Target, a reverse transcriptase zinc-binding domain protein from Actinidia, the kiwifruit genus: MPKHSFILWLSLKEKLLTRDRIAEHIEDTSCALCGYTMESLDHLFFGCPTVSQVWVEVKAWLGFTRALNTLKAAVKLTIKDVRGTGVQAIFKRVGIACTVYCIWKHRNIRIFEGKISHPSSIIRDIKMQVYRSLHGFFPNFKEL

Starting binder, a nanobody of 112 residues: EVQLVESGGGLVQAGGSLRLSCVASGITISGNTMAWYRQPPGNERDWVATIYYEHPTYADSVKGRFTVSRDNAKNTLYLQMNSLEPEDTATYYCWDNKYDIWGQGTLVTVSS

In silico complex, binder last:
Amino acid sequence: MPKHSFILWLSLKEKLLTRDRIAEHIEDTSCALCGYTMESLDHLFFGCPTVSQVWVEVKAWLGFTRALNTLKAAVKLTIKDVRGTGVQAIFKRVGIACTVYCIWKHRNIRIFEGKISHPSSIIRDIKMQVYRSLHGFFPNFKEL
Amino acid sequence: EVQLVESGGGLVQAGGSLRLSCVASGITISGNTMAWYRQPPGNERDWVATIYYEHPTYADSVKGRFTVSRDNAKNTLYLQMNSLEPEDTATYYCWDNKYDIWGQGTLVTVSS
């Protein structure tokens, strides 16, 4: 899953251009998904009310209940707290990475194509991406 | 200790009203994304309403009947439920996004 890891890595390096980072060049710095407050990395990925619905379902599906408020906390969780090469450990790490990737993807769809993505559609996309990625690690993996 | 405690549930006839409260302790809820979820008997948990600052959003099934609000001075989230229907029967849960914590739930039963 190079593209999912790349997006997560870019978020860590603060290379993703959320609207707060280009405020001098645009009129509207509000979050592309909720529209209520300024779009920062941590708001877009974790604080946004639209995205919060996505995380409730994804965390339940992945089987963890950790509060995620920053991208740094999400990376720390994947590196330090969910370790190993077993199916469950990889499932949780891939799940977090795919969620960050899909949030950015659907945020861009909103901005550049004008299409509004319902939380259920984002969740379905995440599950599809996770299944694809897990098949790469465990070729005989069957969906639960 | 960080806690959310729901109250206000009970038995009510169809067409009636209830007001649910969710009192937070050990945290300040001001500005947090918070939500109400419900779990009907034998079914999966459903999203009901979310509030972010003064901006509520609602599931289609409850729009116009339910109102979510927050009193920051009392550190309390509310759900005003009007025109209740038997399909609203569920255990109602309060949730805070920032701390990822849930209350224990309060049962609402709507009889026909």

The target sequence may be one domain of a longer protein. Residues in both chains are numbered sequentially along the sequences shown, so the nanobody numbers do not follow an antibody numbering scheme. Structures and effects on binding alike came from a structure prediction model, which scored each interface; nothing here was measured in a laboratory.

The site on the target combines helical residues (His43, Phe46, Gly47, Pro49, Ser52, Gln53, Val56, Glu57 and Lys59) with loop residues (Tyr36, Thr37, Thr65, Arg66, Ala67 and Asn69). It offers greasy and aromatic surface, several polar groups and the positive charges of Lys59 and Arg66.

In the starting model, three parts of the nanobody met this surface. From CDR1, Thr33 lay against target Pro49 and hydrogen-bonded to the backbone of Gly47. From CDR2, Tyr52 sat among Tyr36, Thr37, His43 and Pro49, with Tyr53 and His55 beside it. From CDR3, Trp95, Asn97, Lys98 and Asp100 ran from Ser52 and Val56 to Lys59, Ala67 and Asn69. Framework residues Tyr37 and Trp102 rested on Val56, and Trp47 rested on Gln53.

Each variant was built on the running best, which at first was the starting design. A variant that ranked higher became the new running best; otherwise its mutations were dropped.

The first variant carried T50V, in CDR2. Thr50 of the binder made only marginal contact with target Pro49 and Gln53. By the model, the variant was far less likely to bind than the running best, which stayed unchanged. No reliable placement of Val50 came out of the prediction, so there were no new contacts to read. Valine is close to threonine in size but lacks its hydroxyl, so lost polarity may have mattered, although such slight contacts do not explain so large a drop.

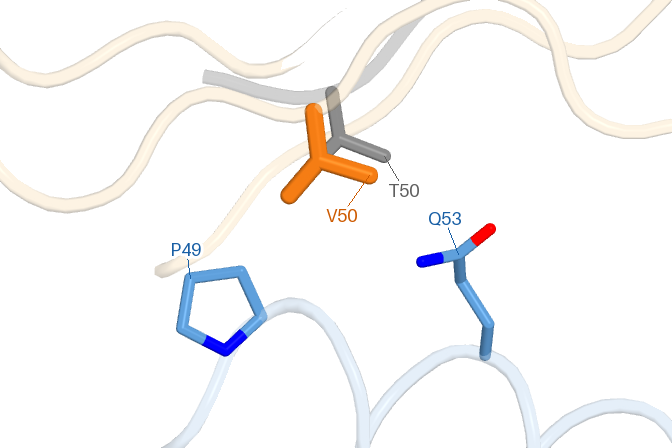
T50V in close-up, with the old side chain in gray, the new one in orange and target residues Pro49 and Gln53 in blue. Here and below, any dashes link polar atoms that lie close in one sampled model; some don't hold up in repeat predictions, and the text doesn't count them.

The second variant, T50N/K98N, returned to Thr50 and added a mutation in CDR3. Thr50 touched Pro49 and Gln53 only lightly, while Lys98 hydrogen-bonded to target Asn69 through its own backbone. The pair ranked far lower than the running best, and neither mutation was kept. The model gave no trustworthy position for either asparagine. Asn50 is polar but larger than threonine, and Asn98 lacks lysine's positive charge; either change could have contributed, and the pair cannot separate them.

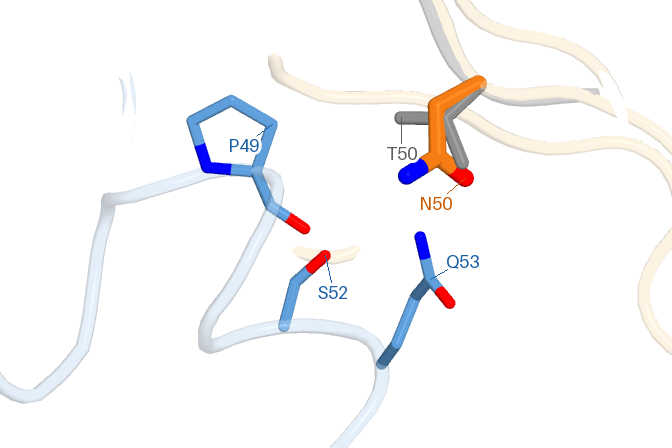
T50N laid onto the earlier design's pose, with target residues Pro49, Ser52 and Gln53.

Next came Y52F, at the center of the CDR2 contact. Tyr52 touched target Tyr36, Thr37, His43 and Pro49, and it hydrogen-bonded to Thr37 and His43. The calculation strongly disfavored the variant, and Tyr52 was retained. Phe52 could not be placed with confidence. Since phenylalanine keeps the aromatic ring and lacks only the hydroxyl, the likely reason is the loss of hydrogen bonding to Thr37 and His43.

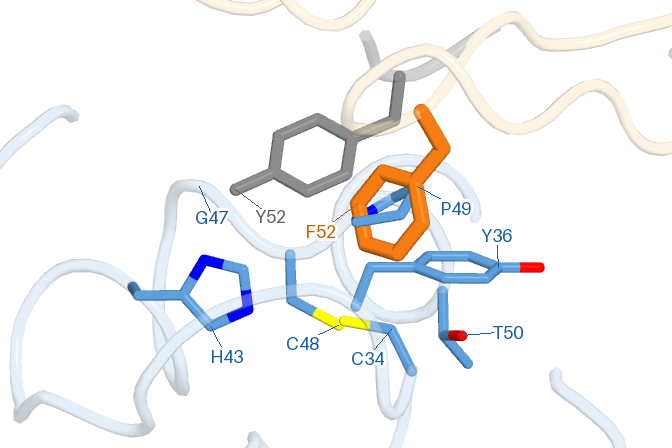
Y52F laid onto the earlier design's pose, with target residues including Tyr36, His43, Gly47 and Pro49.

The N97Y variant changed the middle of CDR3. The side chain of Asn97 hydrogen-bonded to the backbone of target Phe46, and the residue also rested against Ser52. This mutation was predicted to impair binding severely, so the running best kept Asn97. The new tyrosine had no dependable pose. It is much bulkier than asparagine, and a plausible inference is that the space beside Phe46 and Ser52 does not suit a large ring.

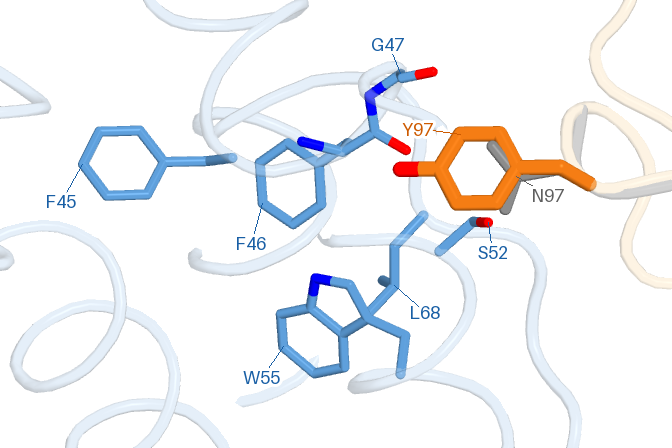
N97Y laid onto the earlier design's pose, with target residues including Phe46, Gly47, Ser52 and Leu68.

With D100Q, the mutation fell near the end of CDR3. Asp100 formed a salt bridge with target Lys59 and sat against Ala67. The variant ranked far worse, and Asp100 stayed. Gln100 was left without a convincing placement. Glutamine is polar but uncharged, so it cannot form a salt bridge with Lys59, which probably accounts for at least part of the loss.

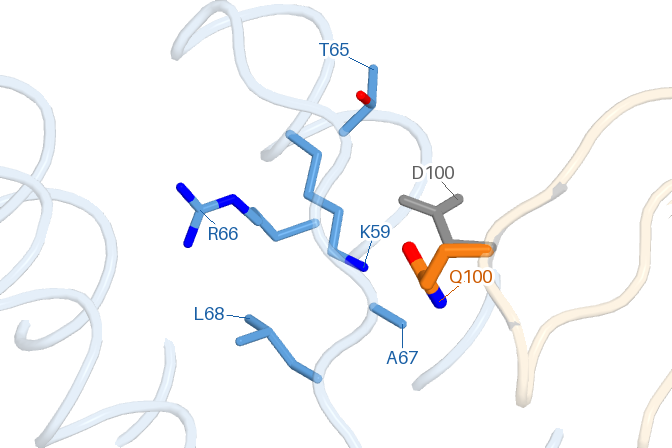
D100Q laid onto the earlier design's pose, with target residues Lys59, Thr65, Arg66, Ala67 and Leu68.

Y52A/Y99I paired a second mutation of Tyr52 with one in CDR3. Tyr52 had its broad contact with Tyr36, Thr37, His43 and Pro49 and its two hydrogen bonds; Tyr99 only grazed target Ala67. By the model's estimate, the double variant was far less likely to bind, and both tyrosines were kept. It yielded no reliable contacts for Ala52 or Ile99. Alanine has neither tyrosine's ring nor its hydroxyl, a plausible source of trouble, but the share due to Y99I remains unknown.

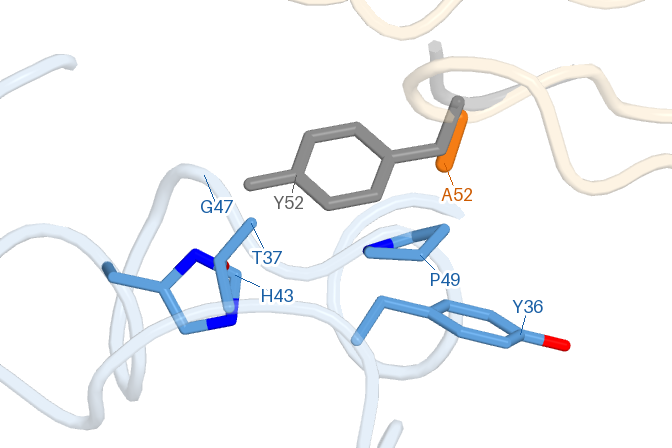
Y52A laid onto the earlier design's pose, with target residues Tyr36, Thr37, His43, Gly47 and Pro49.

In the variant H55M, the mutation was again in CDR2, where His55 lay against target Tyr36. It ranked far below the running best, which therefore kept His55. The model did not settle on a position for Met55. Methionine can fill space, but it is neither aromatic nor as polar as histidine, so the surface at Tyr36 may favor a polar aromatic ring here.

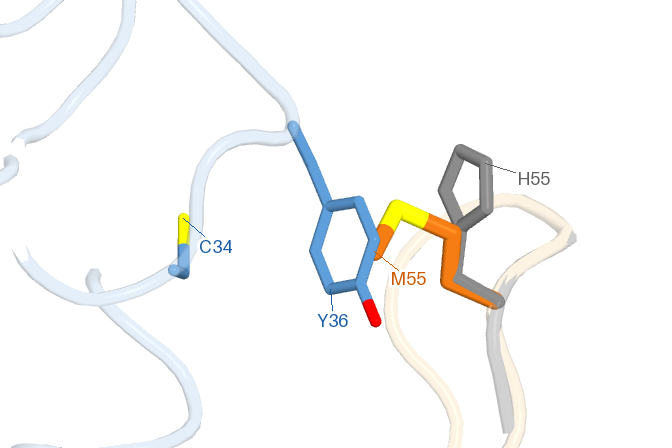
H55M laid onto the earlier design's pose, with target residues Cys34 and Tyr36.

Y52D tested a third side chain at Tyr52, whose ring and hydroxyl served Tyr36, Thr37, His43 and Pro49. This mutation, too, was predicted to be strongly harmful to binding, and the running best did not change. Asp52 had no well-supported pose. Aspartate is polar and charged but small and without a ring, so it probably could not replace tyrosine's contact with this partly greasy surface.

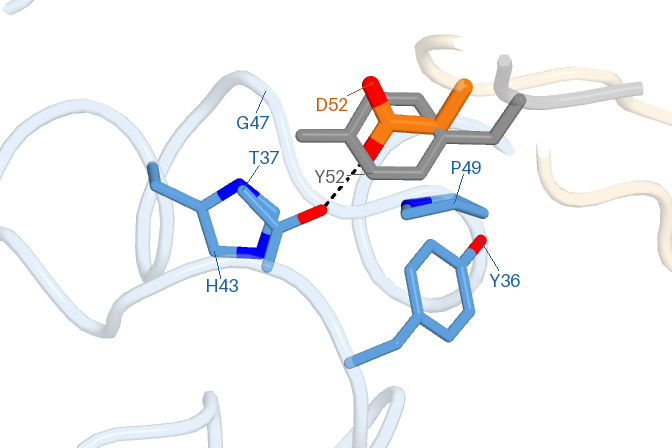
Y52D in close-up, with target residues Tyr36, Thr37, His43, Gly47 and Pro49.

W95Y/K98I altered two CDR3 positions at once. Trp95 covered target Ser52 and Val56, and the backbone of Lys98 hydrogen-bonded to Asn69. The calculation disfavored the pair by a wide margin, leaving Trp95 and Lys98 in place. Neither new side chain was positioned with any certainty. Tyr95 is smaller than tryptophan and Ile98 has no charge; both changes are reasonable suspects, but the result does not divide the blame.

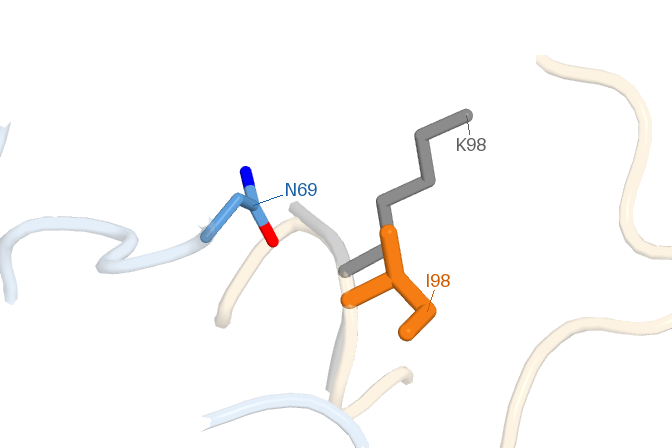
K98I laid onto the earlier design's pose, with target residue Asn69.

The CDR1 variant T33M replaced a residue that touched Pro49 and used its side chain to hydrogen-bond to the backbone of target Gly47. It ranked far worse than the running best, and Thr33 remained. Met33 was not placed reliably. Methionine is longer than threonine and has no hydroxyl, so it probably suited this close, polar contact poorly.

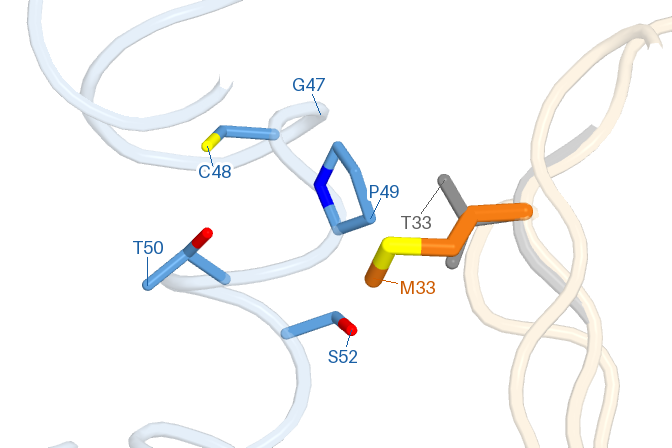
T33M laid onto the earlier design's pose, with target residues Gly47, Cys48, Pro49, Thr50 and Ser52.

K98Y changed Lys98 alone. That residue's listed contact was the hydrogen bond from its backbone to target Asn69. The variant was far less likely to bind, according to the model, so lysine was kept. Tyr98 lacked a credible pose. A backbone bond does not depend directly on the side chain, so the contact does not explain the result; the loss of positive charge is one possible factor.

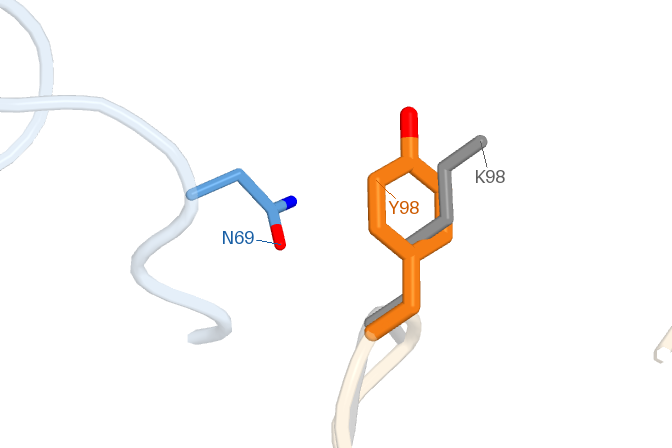
K98Y laid onto the earlier design's pose, with target residue Asn69.

T33Q/Y53R joined CDR1 to CDR2. Thr33 contacted Pro49 and hydrogen-bonded to the backbone of Gly47, while Tyr53 rested on target Thr37. Together the mutations were predicted to impair binding greatly, and neither was carried forward. The prediction gave no firm location for Gln33 or Arg53. Glutamine is polar but larger than threonine, and arginine exchanges an aromatic ring for a charged chain; which of these mattered more is unresolved.

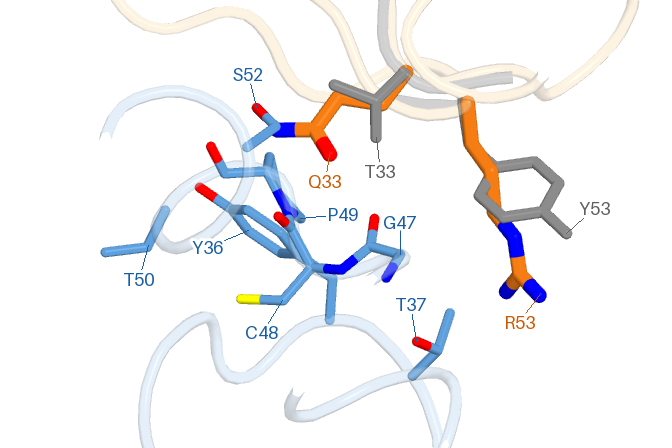
T33Q and Y53R laid onto the earlier design's pose, with target residues including Tyr36, Thr37, Gly47 and Pro49.

D100G removed the side chain that made the salt bridge with Lys59 and touched Ala67. The variant ranked far lower, and the running best still carried Asp100. The model found no dependable arrangement around Gly100. With no side chain, glycine cannot supply the negative charge that faced Lys59, the same deficiency suspected for glutamine.

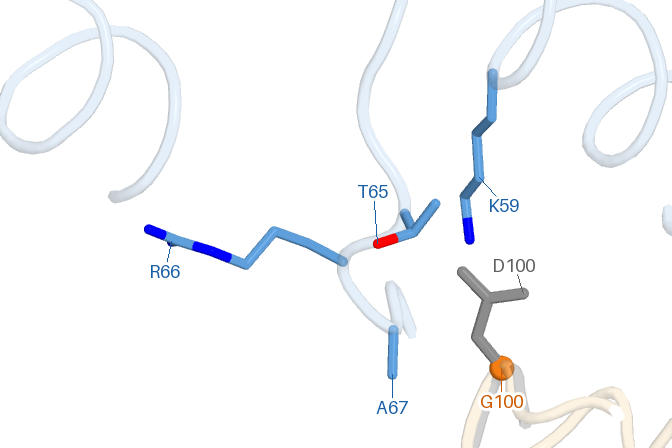
D100G laid onto the earlier design's pose, with target residues Lys59, Thr65, Arg66 and Ala67.

Y53M/H55M replaced two neighboring CDR2 rings. Tyr53 had contacted target Thr37, and His55 had contacted Tyr36. The pair was heavily disfavored by the calculation, and both original residues were retained. No confident contacts could be assigned to either methionine. H55M had already ranked far worse alone, so the loss of an aromatic residue there may suffice to explain the outcome; the effect of Y53M cannot be isolated.

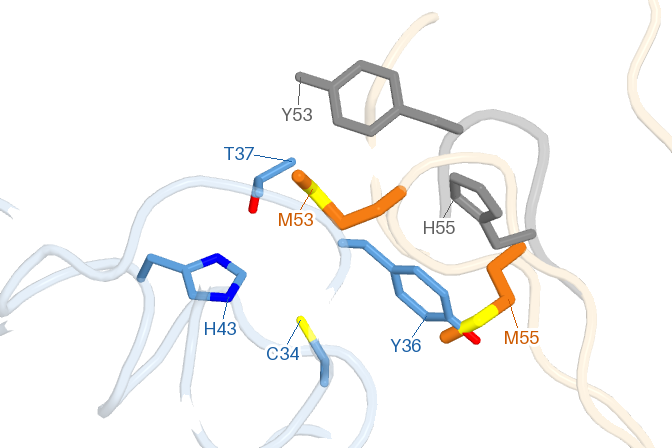
Y53M and H55M laid onto the earlier design's pose, with target residues Cys34, Tyr36, Thr37 and His43.

N32D was a mutation in CDR1, beside Thr33. Asn32 had no lasting contact with the target. The variant ranked better than the running best and replaced it, so N32D was carried forward. Asp32 likewise made no steady contact, and the listed contacts therefore do not explain the gain. The mutation adds a negative charge to the binder, but whether that charge caused the improvement is unclear.

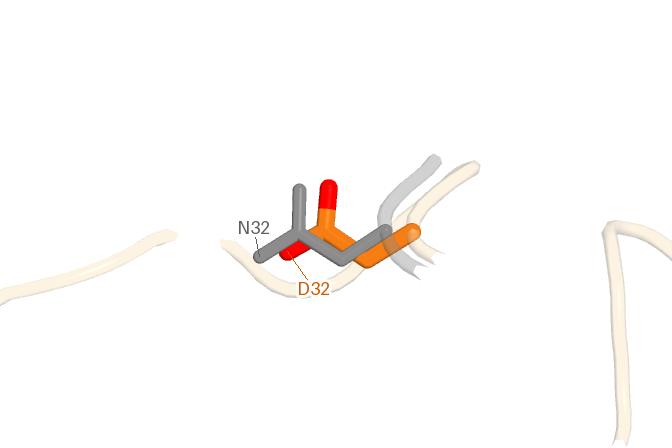
N32D in close-up, with no target residue close enough to be drawn.

T57M/K98R was built on the running best carrying N32D. Thr57, in CDR2, had no steady contact with the target, whereas Lys98 hydrogen-bonded to Asn69 through its backbone. The model predicted improved binding, and both mutations joined N32D in the new running best. Met57 now touched target Tyr36 and Pro49, and Arg98 kept the backbone bond to Asn69. Elsewhere, Asn97 lost its contact with Ser52, and Asp100 lost a side-chain hydrogen bond to the backbone of Leu68. Methionine's added greasy surface may have outweighed those losses, but K98R, which preserved the positive charge, could also have contributed.

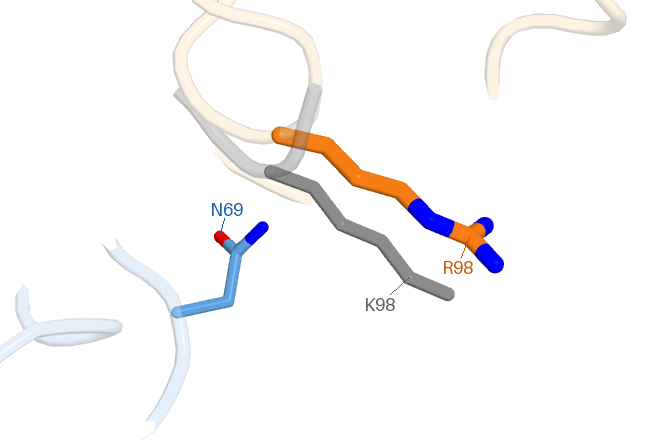
K98R in close-up, with target residue Asn69.

G31S/M57T was made on the running best with N32D, T57M and K98R. Gly31, in CDR1, had no steady target contact; Met57 touched Tyr36 and Pro49, and M57T restored the original threonine. The variant ranked worse, though not drastically so, and both mutations were dropped. Ser31 and Thr57 made no steady contacts. Asn97 regained Ser52 and Asp100 regained its bond to the Leu68 backbone, yet the ranking still fell. The lost greasy contact of Met57 is a likely cause, but G31S may have played a part.

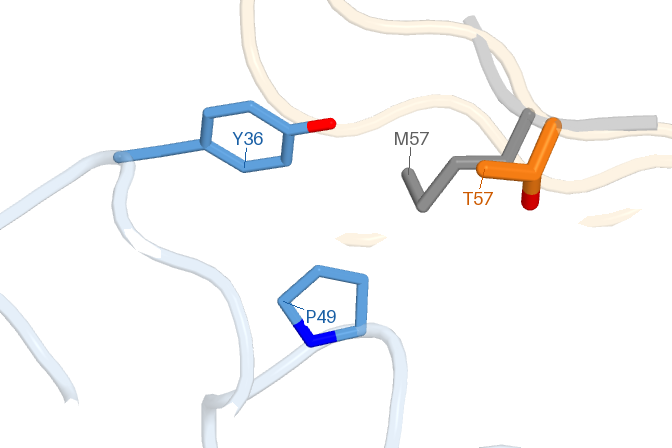
M57T in close-up, with target residues Tyr36 and Pro49.

D100T was tested on the same running best, in which Asp100 still bridged to Lys59 and touched Ala67. The variant was far less likely to bind, in the model's judgment, and aspartate was retained. Thr100 had no trustworthy placement. Threonine is polar but neutral, so it shares with glutamine and glycine the inability to form a salt bridge with Lys59.

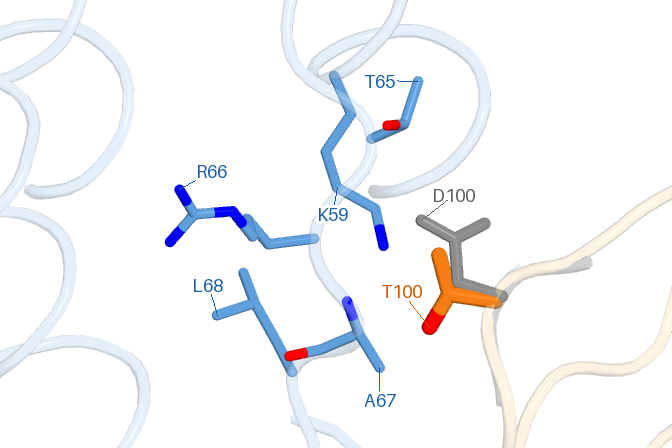
D100T laid onto the earlier design's pose, with target residues Lys59, Thr65, Arg66, Ala67 and Leu68.

The best design overall therefore carried N32D/T57M/K98R relative to the starting nanobody: EVQLVESGGGLVQAGGSLRLSCVASGITISGDTMAWYRQPPGNERDWVATIYYEHPMYADSVKGRFTVSRDNAKNTLYLQMNSLEPEDTATYYCWDNRYDIWGQGTLVTVSS

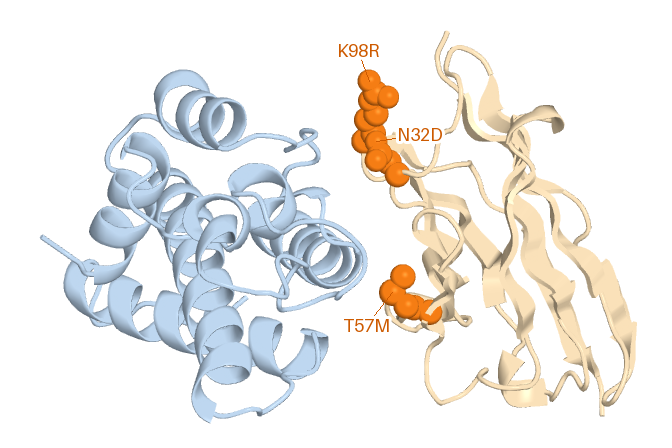
The whole final complex, with the target in pale blue, the binder in pale orange and the side chains that differ from the start (N32D, T57M and K98R) as orange spheres.

This design ranked far better than the start, and its predicted interface was moderately confident. It kept most of the original contacts and added those of Met57, while the earlier contact of Tyr53 with Thr37 and the hydrogen bond of Thr33 to Gly47 were no longer listed.

For this target, the predictions favor a binder with a tyrosine at position 52, where both ring and hydroxyl appear useful against Tyr36, Thr37, His43 and Pro49. Phenylalanine and aspartate each ranked far worse there, as did alanine in a pair. They also favor a negative charge at position 100 to meet Lys59: glutamine, glycine and threonine all fared much worse.

Position 33 appears to need a small polar residue near Gly47 and Pro49. Methionine failed there alone, and glutamine failed in a pair. Position 50 likewise favored threonine over valine, and over asparagine in a pair. At position 97, asparagine was favored over bulky tyrosine, and at position 55, histidine was favored over methionine near Tyr36.

Other lessons are less certain. A positive residue at 98 seems preferable, since arginine appeared in an improved pair while tyrosine failed alone and asparagine and isoleucine failed in pairs. Methionine at 57 probably helps by covering Tyr36 and Pro49, though both tests there included another mutation. Aspartate at 32 was favored alone, for reasons the contacts do not reveal. Trp95 looks worth keeping over Ser52 and Val56, but its only replacement was tested in a pair. Framework residues Tyr37, Trp47 and Trp102 also contribute contacts, but they were never varied.

The changes to avoid, according to these predictions, are neutral residues opposite Lys59, loss of tyrosine's ring or hydroxyl at 52, and oversized side chains at 33 and 97. New greasy contact seems more promising at the edge, as with Met57, than in place of the polar and aromatic residues already engaged at the center.